A tyrosine on a strand of the target, flanked by an aspartate and an isoleucine, lay against several helices of a 68-residue minibinder. The target was 8-oxo-dGTP diphosphatase from a Verrucomicrobiales bacterium, possibly a single domain of that enzyme. All structures here were modelled, and every verdict on binding was a prediction from those models rather than a measurement.

Target sequence: MAETCSIQGRWKSSDSLTRALAGKPIDVAAGLVFRQQKLLITQRPSGKHLAGLWEFPGGKCEPDETFEECVVRELNEELCIEVEVVKFFEEVTHDYIDRIIRLKFFLCLLVKGEPQMVGCSAFKWATKDNLVKHTFPPADGRLLRRLVDTPSLWL

Starting binder: MSAEGAAALAMYLSDEEMTEQAERLVAKFGPRIERLILGMAERARRQGKLEYYEFHMDLVRRLRRARQ

That tyrosine was the target's Tyr96, within a stretch from His94 to Arg99 that offered both apolar and charged side chains. The binder also reached the target's Arg44, His49 and Leu50. Each step edited the parent, meaning the best design so far.

The first step, p.Glu51Gln, altered a helix 4 glutamate that rested against the target's Leu50. Computed binding went up. The glutamine kept that contact and added a hydrogen bond to the backbone of the target's Ala51, plausibly because an amide can donate hydrogen bonds and a carboxylate cannot. This design became the parent.

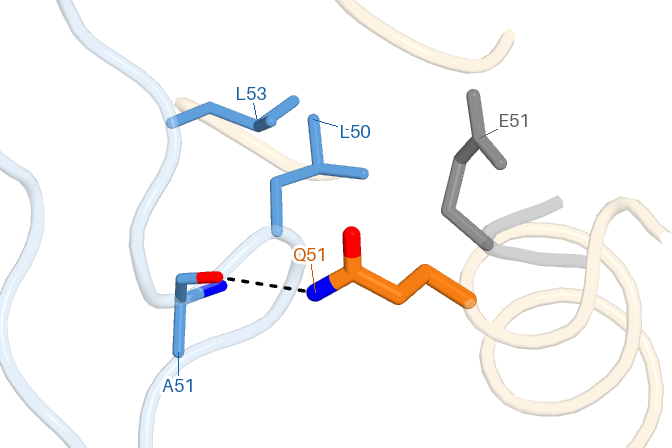
The site of p.Glu51Gln, with the old side chain in gray, the new one in orange and the target's Leu50, Ala51 and Leu53 in blue. Each close-up shows one of several predicted models, with close polar atoms joined by dashes; the text goes by what most predictions agree on, which may be fewer bonds.

Next came p.Phe29Leu + p.Asp58Phe. In helix 2, Phe29 had lain against the target's Ile97 and Asp98, while Asp58 in helix 4 had hydrogen-bonded to its His49. The pair was predicted to diminish binding and was dropped. Leu29 only grazed Ile97, and Phe58 met His49 without the hydrogen bond. Either loss could have been responsible.

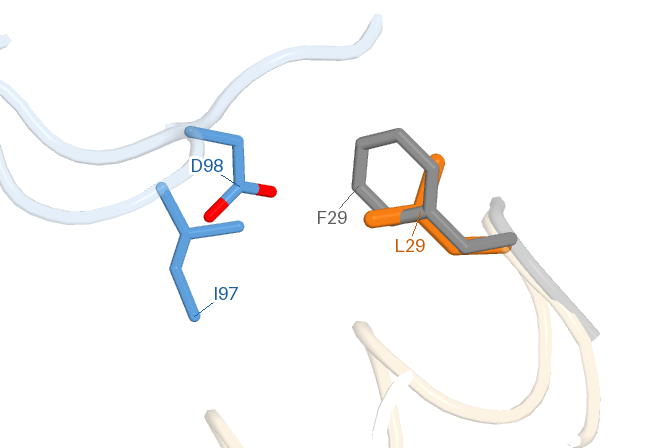
The p.Phe29Leu edit beside the target's Ile97 and Asp98.

With p.Ala3Glu, a longer, acidic side chain replaced a helix 1 alanine that just brushed the target's Pro138. Predicted binding was unchanged, and the parent stayed. Glu3 made fuller contact with the proline, which apparently counted for little.

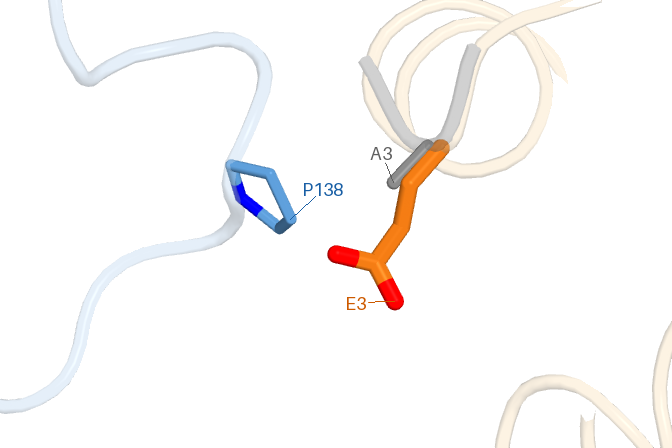
The p.Ala3Glu edit near the target's Pro138.

In p.Ala10Phe + p.Arg24Asn, the helix 1 alanine had been tucked against the target's His49 and Leu50. The helix 2 arginine had formed a salt bridge with the target's Asp98 and contacted its Leu21 to Gly23. Computed binding went down sharply, and the pair was discarded. The model gave no reliable placement for the binder. A ring crowding the alanine's space, the missing positive charge, or both could have been the cause.

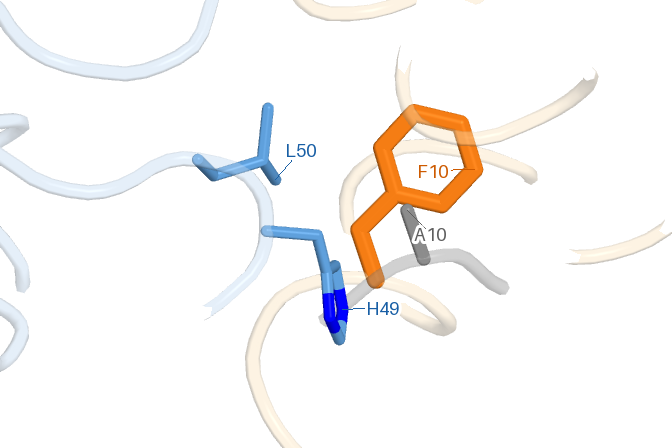
The p.Ala10Phe edit with the target's His49 and Leu50.

The binder's Phe55, in helix 4, contacted the target's His49 and Tyr96 until p.Phe55His swapped its ring for a smaller, polar one. Predicted binding was greatly reduced, so the phenylalanine stayed. His55 hardly reached either partner, and helix 1 lost contacts with the target's His94, Ile101 and Pro138. The apolar ring may have helped seat both helices.

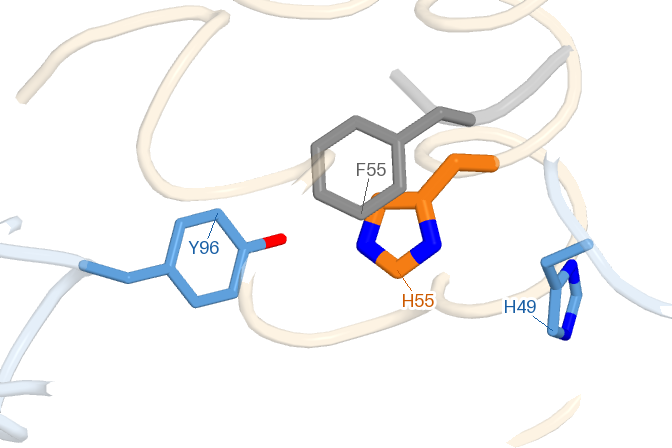
The p.Phe55His edit with the target's His49 and Tyr96.

Another step, p.Phe55Thr, replaced the same ring between the target's His49 and Tyr96 with a short hydroxyl-bearing side chain. It was predicted to diminish binding, though less severely, and was set aside. Thr55 hydrogen-bonded to His49 but left Tyr96, and the binder's Met11 lost its backbone hydrogen bond to the target's Arg44. Both variants suggested that a polar group was a poor substitute for apolar bulk here.

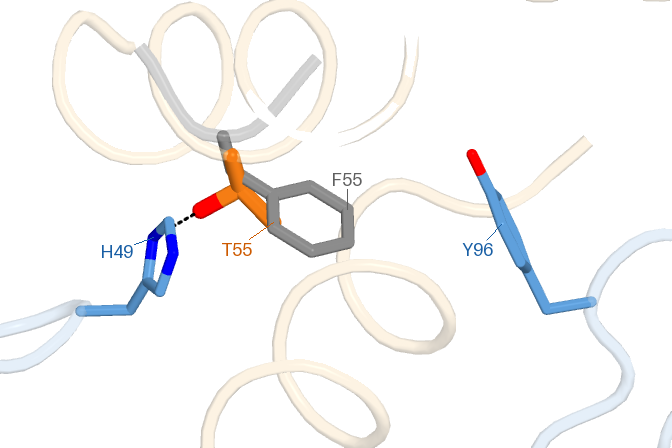
The p.Phe55Thr edit beside the target's His49 and Tyr96.

Near the binder's N terminus, p.Met1Gln + p.Gly5Lys changed a methionine touching the target's Ile97 and a helix 1 glycine skimming its His94, Asp95, Tyr96 and Ile101. Computed binding went down steeply, and neither edit was kept. No dependable binding arrangement emerged. A lysine may not have fitted where glycine passed so close to the strand, but it was never tested alone.

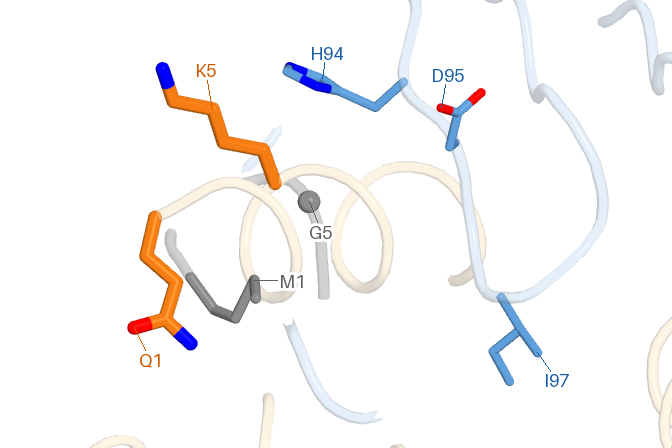
The p.Met1Gln + p.Gly5Lys edits with the target's His94, Asp95 and Ile97.

The edit p.Tyr12Gln removed a helix 1 ring that sat against the target's Val28 and Leu103. Predicted binding was much reduced, and the tyrosine remained. The variant could not be positioned with confidence, suggesting that this apolar patch on the target's strands needed a broad ring that a flexible amide could not replace.

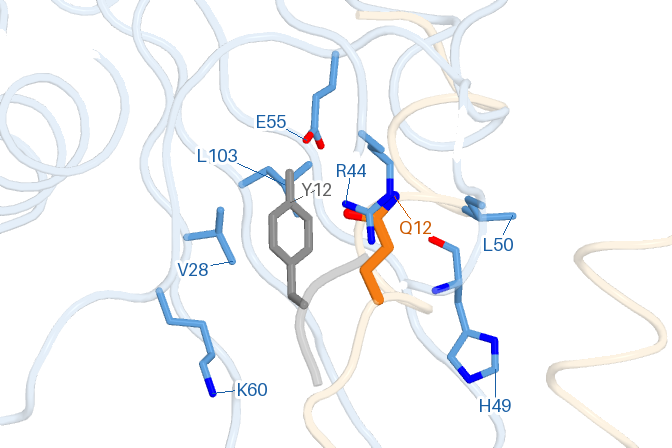
The p.Tyr12Gln variant laid onto the parent's pose, with target residues including Val28, Arg44 and Leu103.

In helix 2, p.Lys28Gln neutralized a lysine that formed a salt bridge with the target's Asp98. The change was predicted to diminish binding and was not adopted. Gln28 made only glancing contact with the target's Leu21. The binder's Gln21 picked up a hydrogen bond to Asp98, but this apparently did not make up for the lost charge pair.

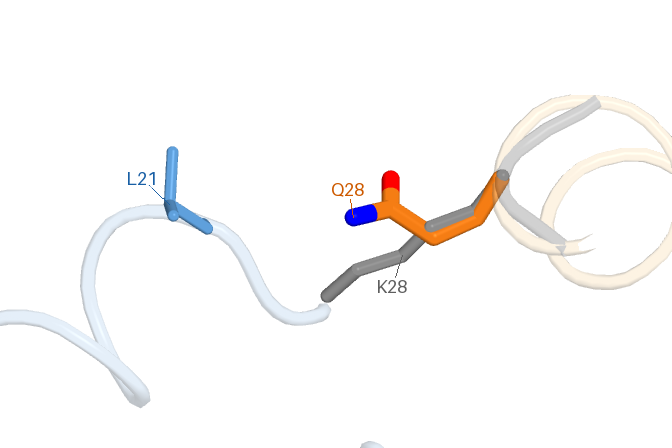
The p.Lys28Gln edit near the target's Leu21, with the old binder laid onto the new pose.

Then p.Gln21Glu put a negative charge on a helix 2 residue that had hydrogen-bonded to the target's Arg99. Predicted binding was improved. Glu21 formed a salt bridge with Arg99, which probably outweighed its closeness to the like-charged Asp98. Helix 1 contacts also shifted, with gains at the target's Ala30, Leu50 and Glu55 and losses at Tyr96 and Pro138. This design took over as the parent.

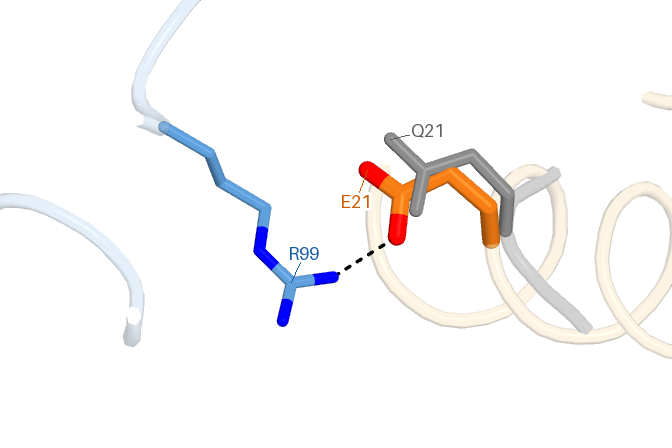
The p.Gln21Glu edit with the target's Arg99, the old binder laid onto the new pose.

At the same position, p.Glu21Phe exchanged the acid paired with the target's Arg99 for an aromatic ring. Computed binding went down by a wide margin, so Glu21 was retained. Phe21 lay against the target's Tyr96 and Arg99 with no salt bridge, and the binder's Tyr12 lost its hydrogen bond to the backbone of the target's Phe56. Across the residues tried, the position seemed to favor an acid, then an amide, over a ring.

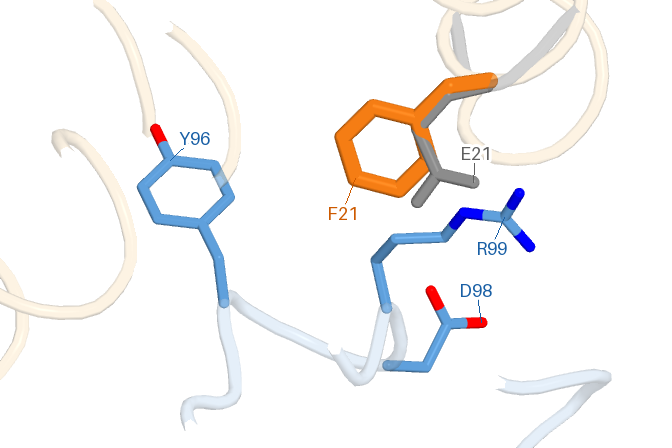
The p.Glu21Phe edit with the target's Tyr96, Asp98 and Arg99, the old binder laid onto the new pose.

The step p.Ser2Asn concerned a serine in the binder's N-terminal loop, in faint contact with the target's Asp95 and Tyr96. Computed binding held level, and the parent stood. Asparagine was equally peripheral, which probably explained the indifference.

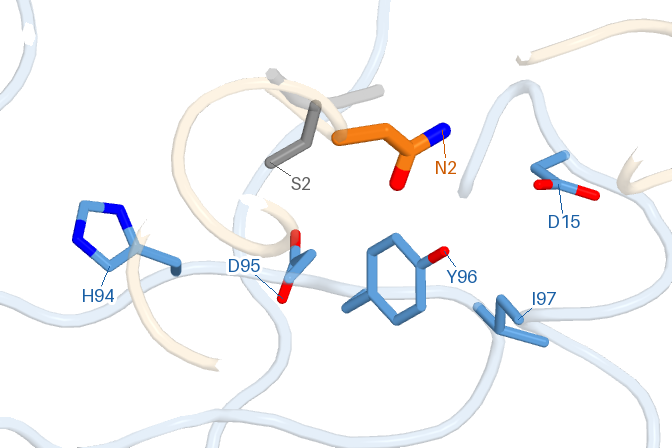
The p.Ser2Asn edit near the target's Asp95 and Tyr96.

Two arginines entered with p.Met11Arg + p.Gln51Arg. In helix 1, Met11 had made a backbone hydrogen bond to the target's Arg44 and nestled among its Leu50, Leu53, Glu55 and Pro137. Gln51 had contacted the target's Leu50 and Ala51. Predicted binding was essentially unchanged, and the pair was not carried forward. Arg11 kept the backbone bond and formed salt bridges with the target's Glu55 and Asp140, while Arg51 lay on Leu50 and Leu53 without the bond to Ala51. Gains and losses may have cancelled.

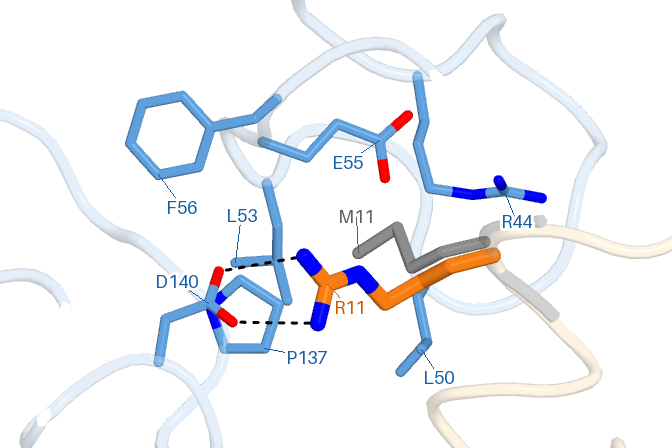
The p.Met11Arg edit among target residues including Arg44, Glu55, Pro137 and Asp140.

By this point the binder's first residue, changed in p.Met1Val, only brushed the target's Asp95. The edit left predicted binding about where it was and was not kept. Val1 settled against the target's Tyr96, but a contact from a probably mobile chain end seemed to add little.

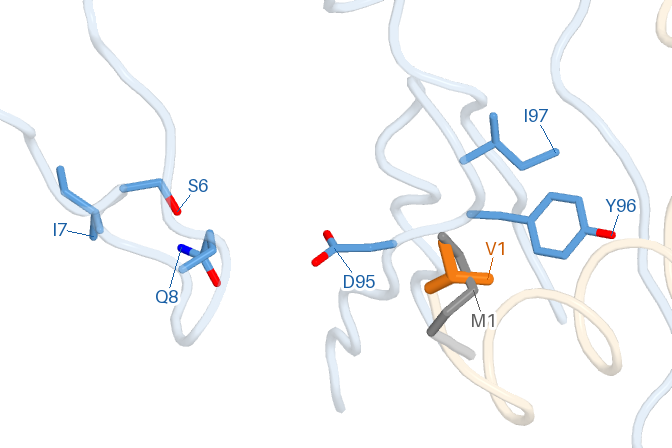
The p.Met1Val edit with nearby target residues including Asp95, Tyr96 and Ile97.

A bulkier side chain, introduced by p.Met11Trp, took the methionine's place among the target's Arg44, Leu50, Leu53, Glu55 and Pro137. Computed binding scarcely moved, and Met11 stayed. Trp11 reached the target's Gln43 and Trp54 but gave up Leu50 and Pro137. Like methionine and arginine, it preserved the backbone bond to Arg44, which may have mattered more than the side chain's identity.

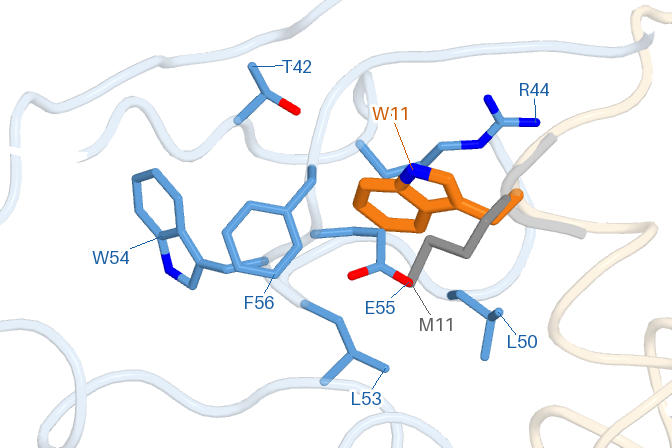
The p.Met11Trp edit among target residues including Arg44, Leu53, Trp54 and Glu55.

In helix 3, p.Arg35Tyr replaced an arginine that had no lasting contact with the target. Predicted binding was unchanged, as was the parent. The tyrosine found no stable partner either, consistent with a position outside the interface.

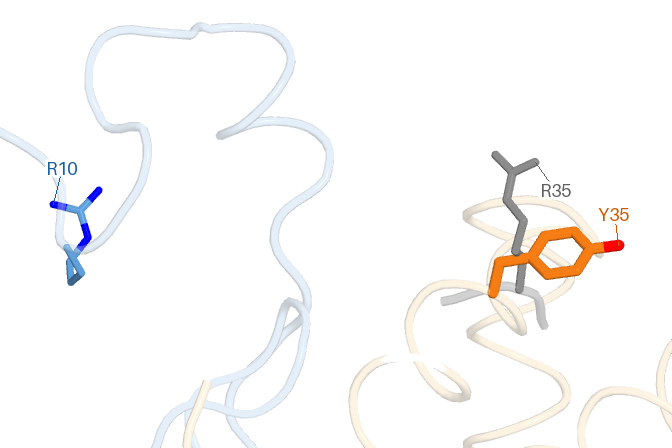
The p.Arg35Tyr edit and the target's Arg10.

Also in helix 3, p.Pro31Ala + p.Ala44Phe changed residues that made no persistent contact with the target. Together they were predicted to boost binding, and both entered the parent. Neither new side chain engaged the target, and the binder's Leu59 lost contact with the target's Tyr96, so the contacts did not explain the gain. An effect on the binder's own fold was possible, but neither edit could be credited separately.

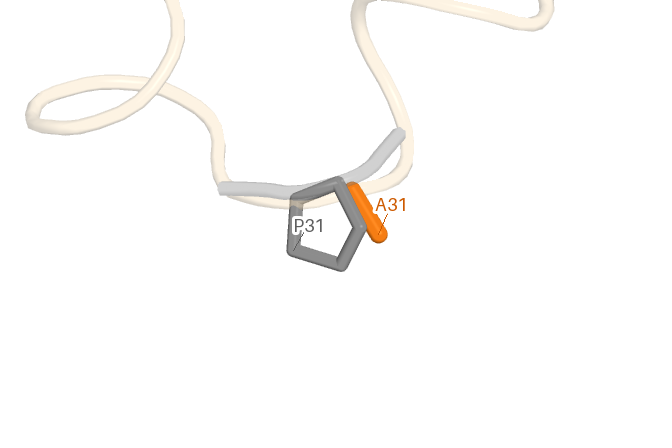
The p.Pro31Ala edit, with no target residue close enough to be drawn.

The step p.Ala8Gln + p.Leu36Phe enlarged a helix 1 alanine resting on the target's Ile101 and a helix 3 leucine at the edge of its Ile97. Computed binding went down, and the pair was rejected. Phe36 contacted the target's Ile7 and Ile97, whereas Gln8 had no stable target contact. Losing the small apolar fit at Ile101 was a plausible cause, though the edits were not separated.

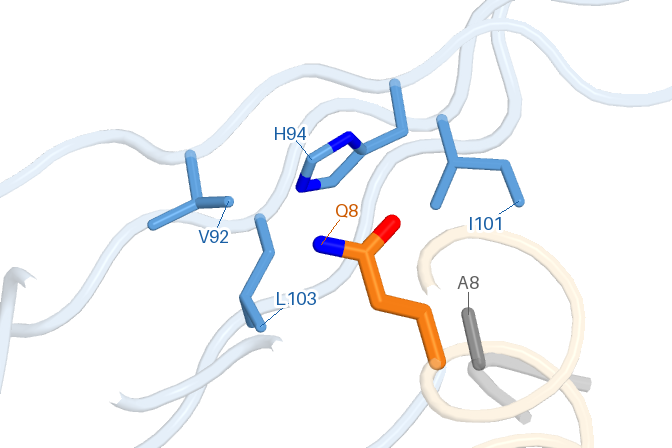
The p.Ala8Gln edit near the target's Val92, His94, Ile101 and Leu103.

The best design overall carried p.Gln21Glu + p.Pro31Ala + p.Ala44Phe + p.Glu51Gln. Its predicted binding was greatly improved over the start, and its interface was modelled with confidence.

Final binder: MSAEGAAALAMYLSDEEMTEEAERLVAKFGARIERLILGMAERFRRQGKLQYYEFHMDLVRRLRRARQ

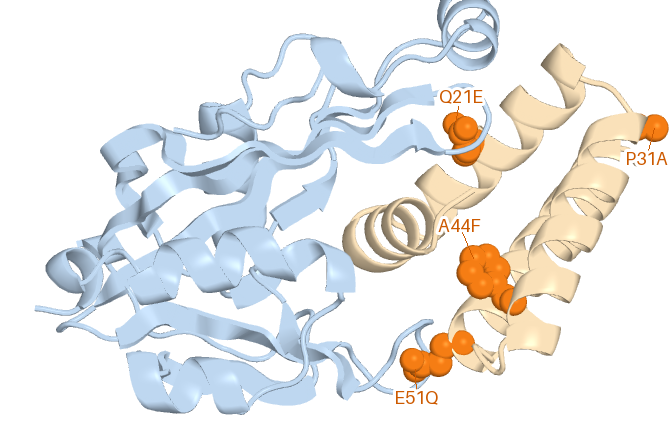
The final complex, with the target in pale blue, the binder in pale orange and the side chains that differ from the start as orange spheres.

For this target, the predictions favored aromatic rings at two binder positions: Tyr12 over the target's Val28 and Leu103, and Phe55 beside its His49. They favored complementary charges at the target's Asp98 and Arg99, supplied by the binder's Lys28 and Glu21 and probably supported by Arg24. Position 51 did better with an amide able to bond to the target's backbone than with an acid. Position 11 accepted varied long side chains, each keeping the backbone bond to the target's Arg44. Ala31 and Phe44 were favored as a pair, for reasons the interface did not reveal.

The predictions argued against smaller polar replacements for either ring, against neutralizing Lys28 and against a ring at position 21. Less certainly, because those edits came in pairs, they disfavored enlarging the binder's Gly5, Ala8 or Ala10, where helix 1 lay close to the target, and replacing Phe29 or Asp58. Extra contacts from the binder's N-terminal residues brought no computed benefit.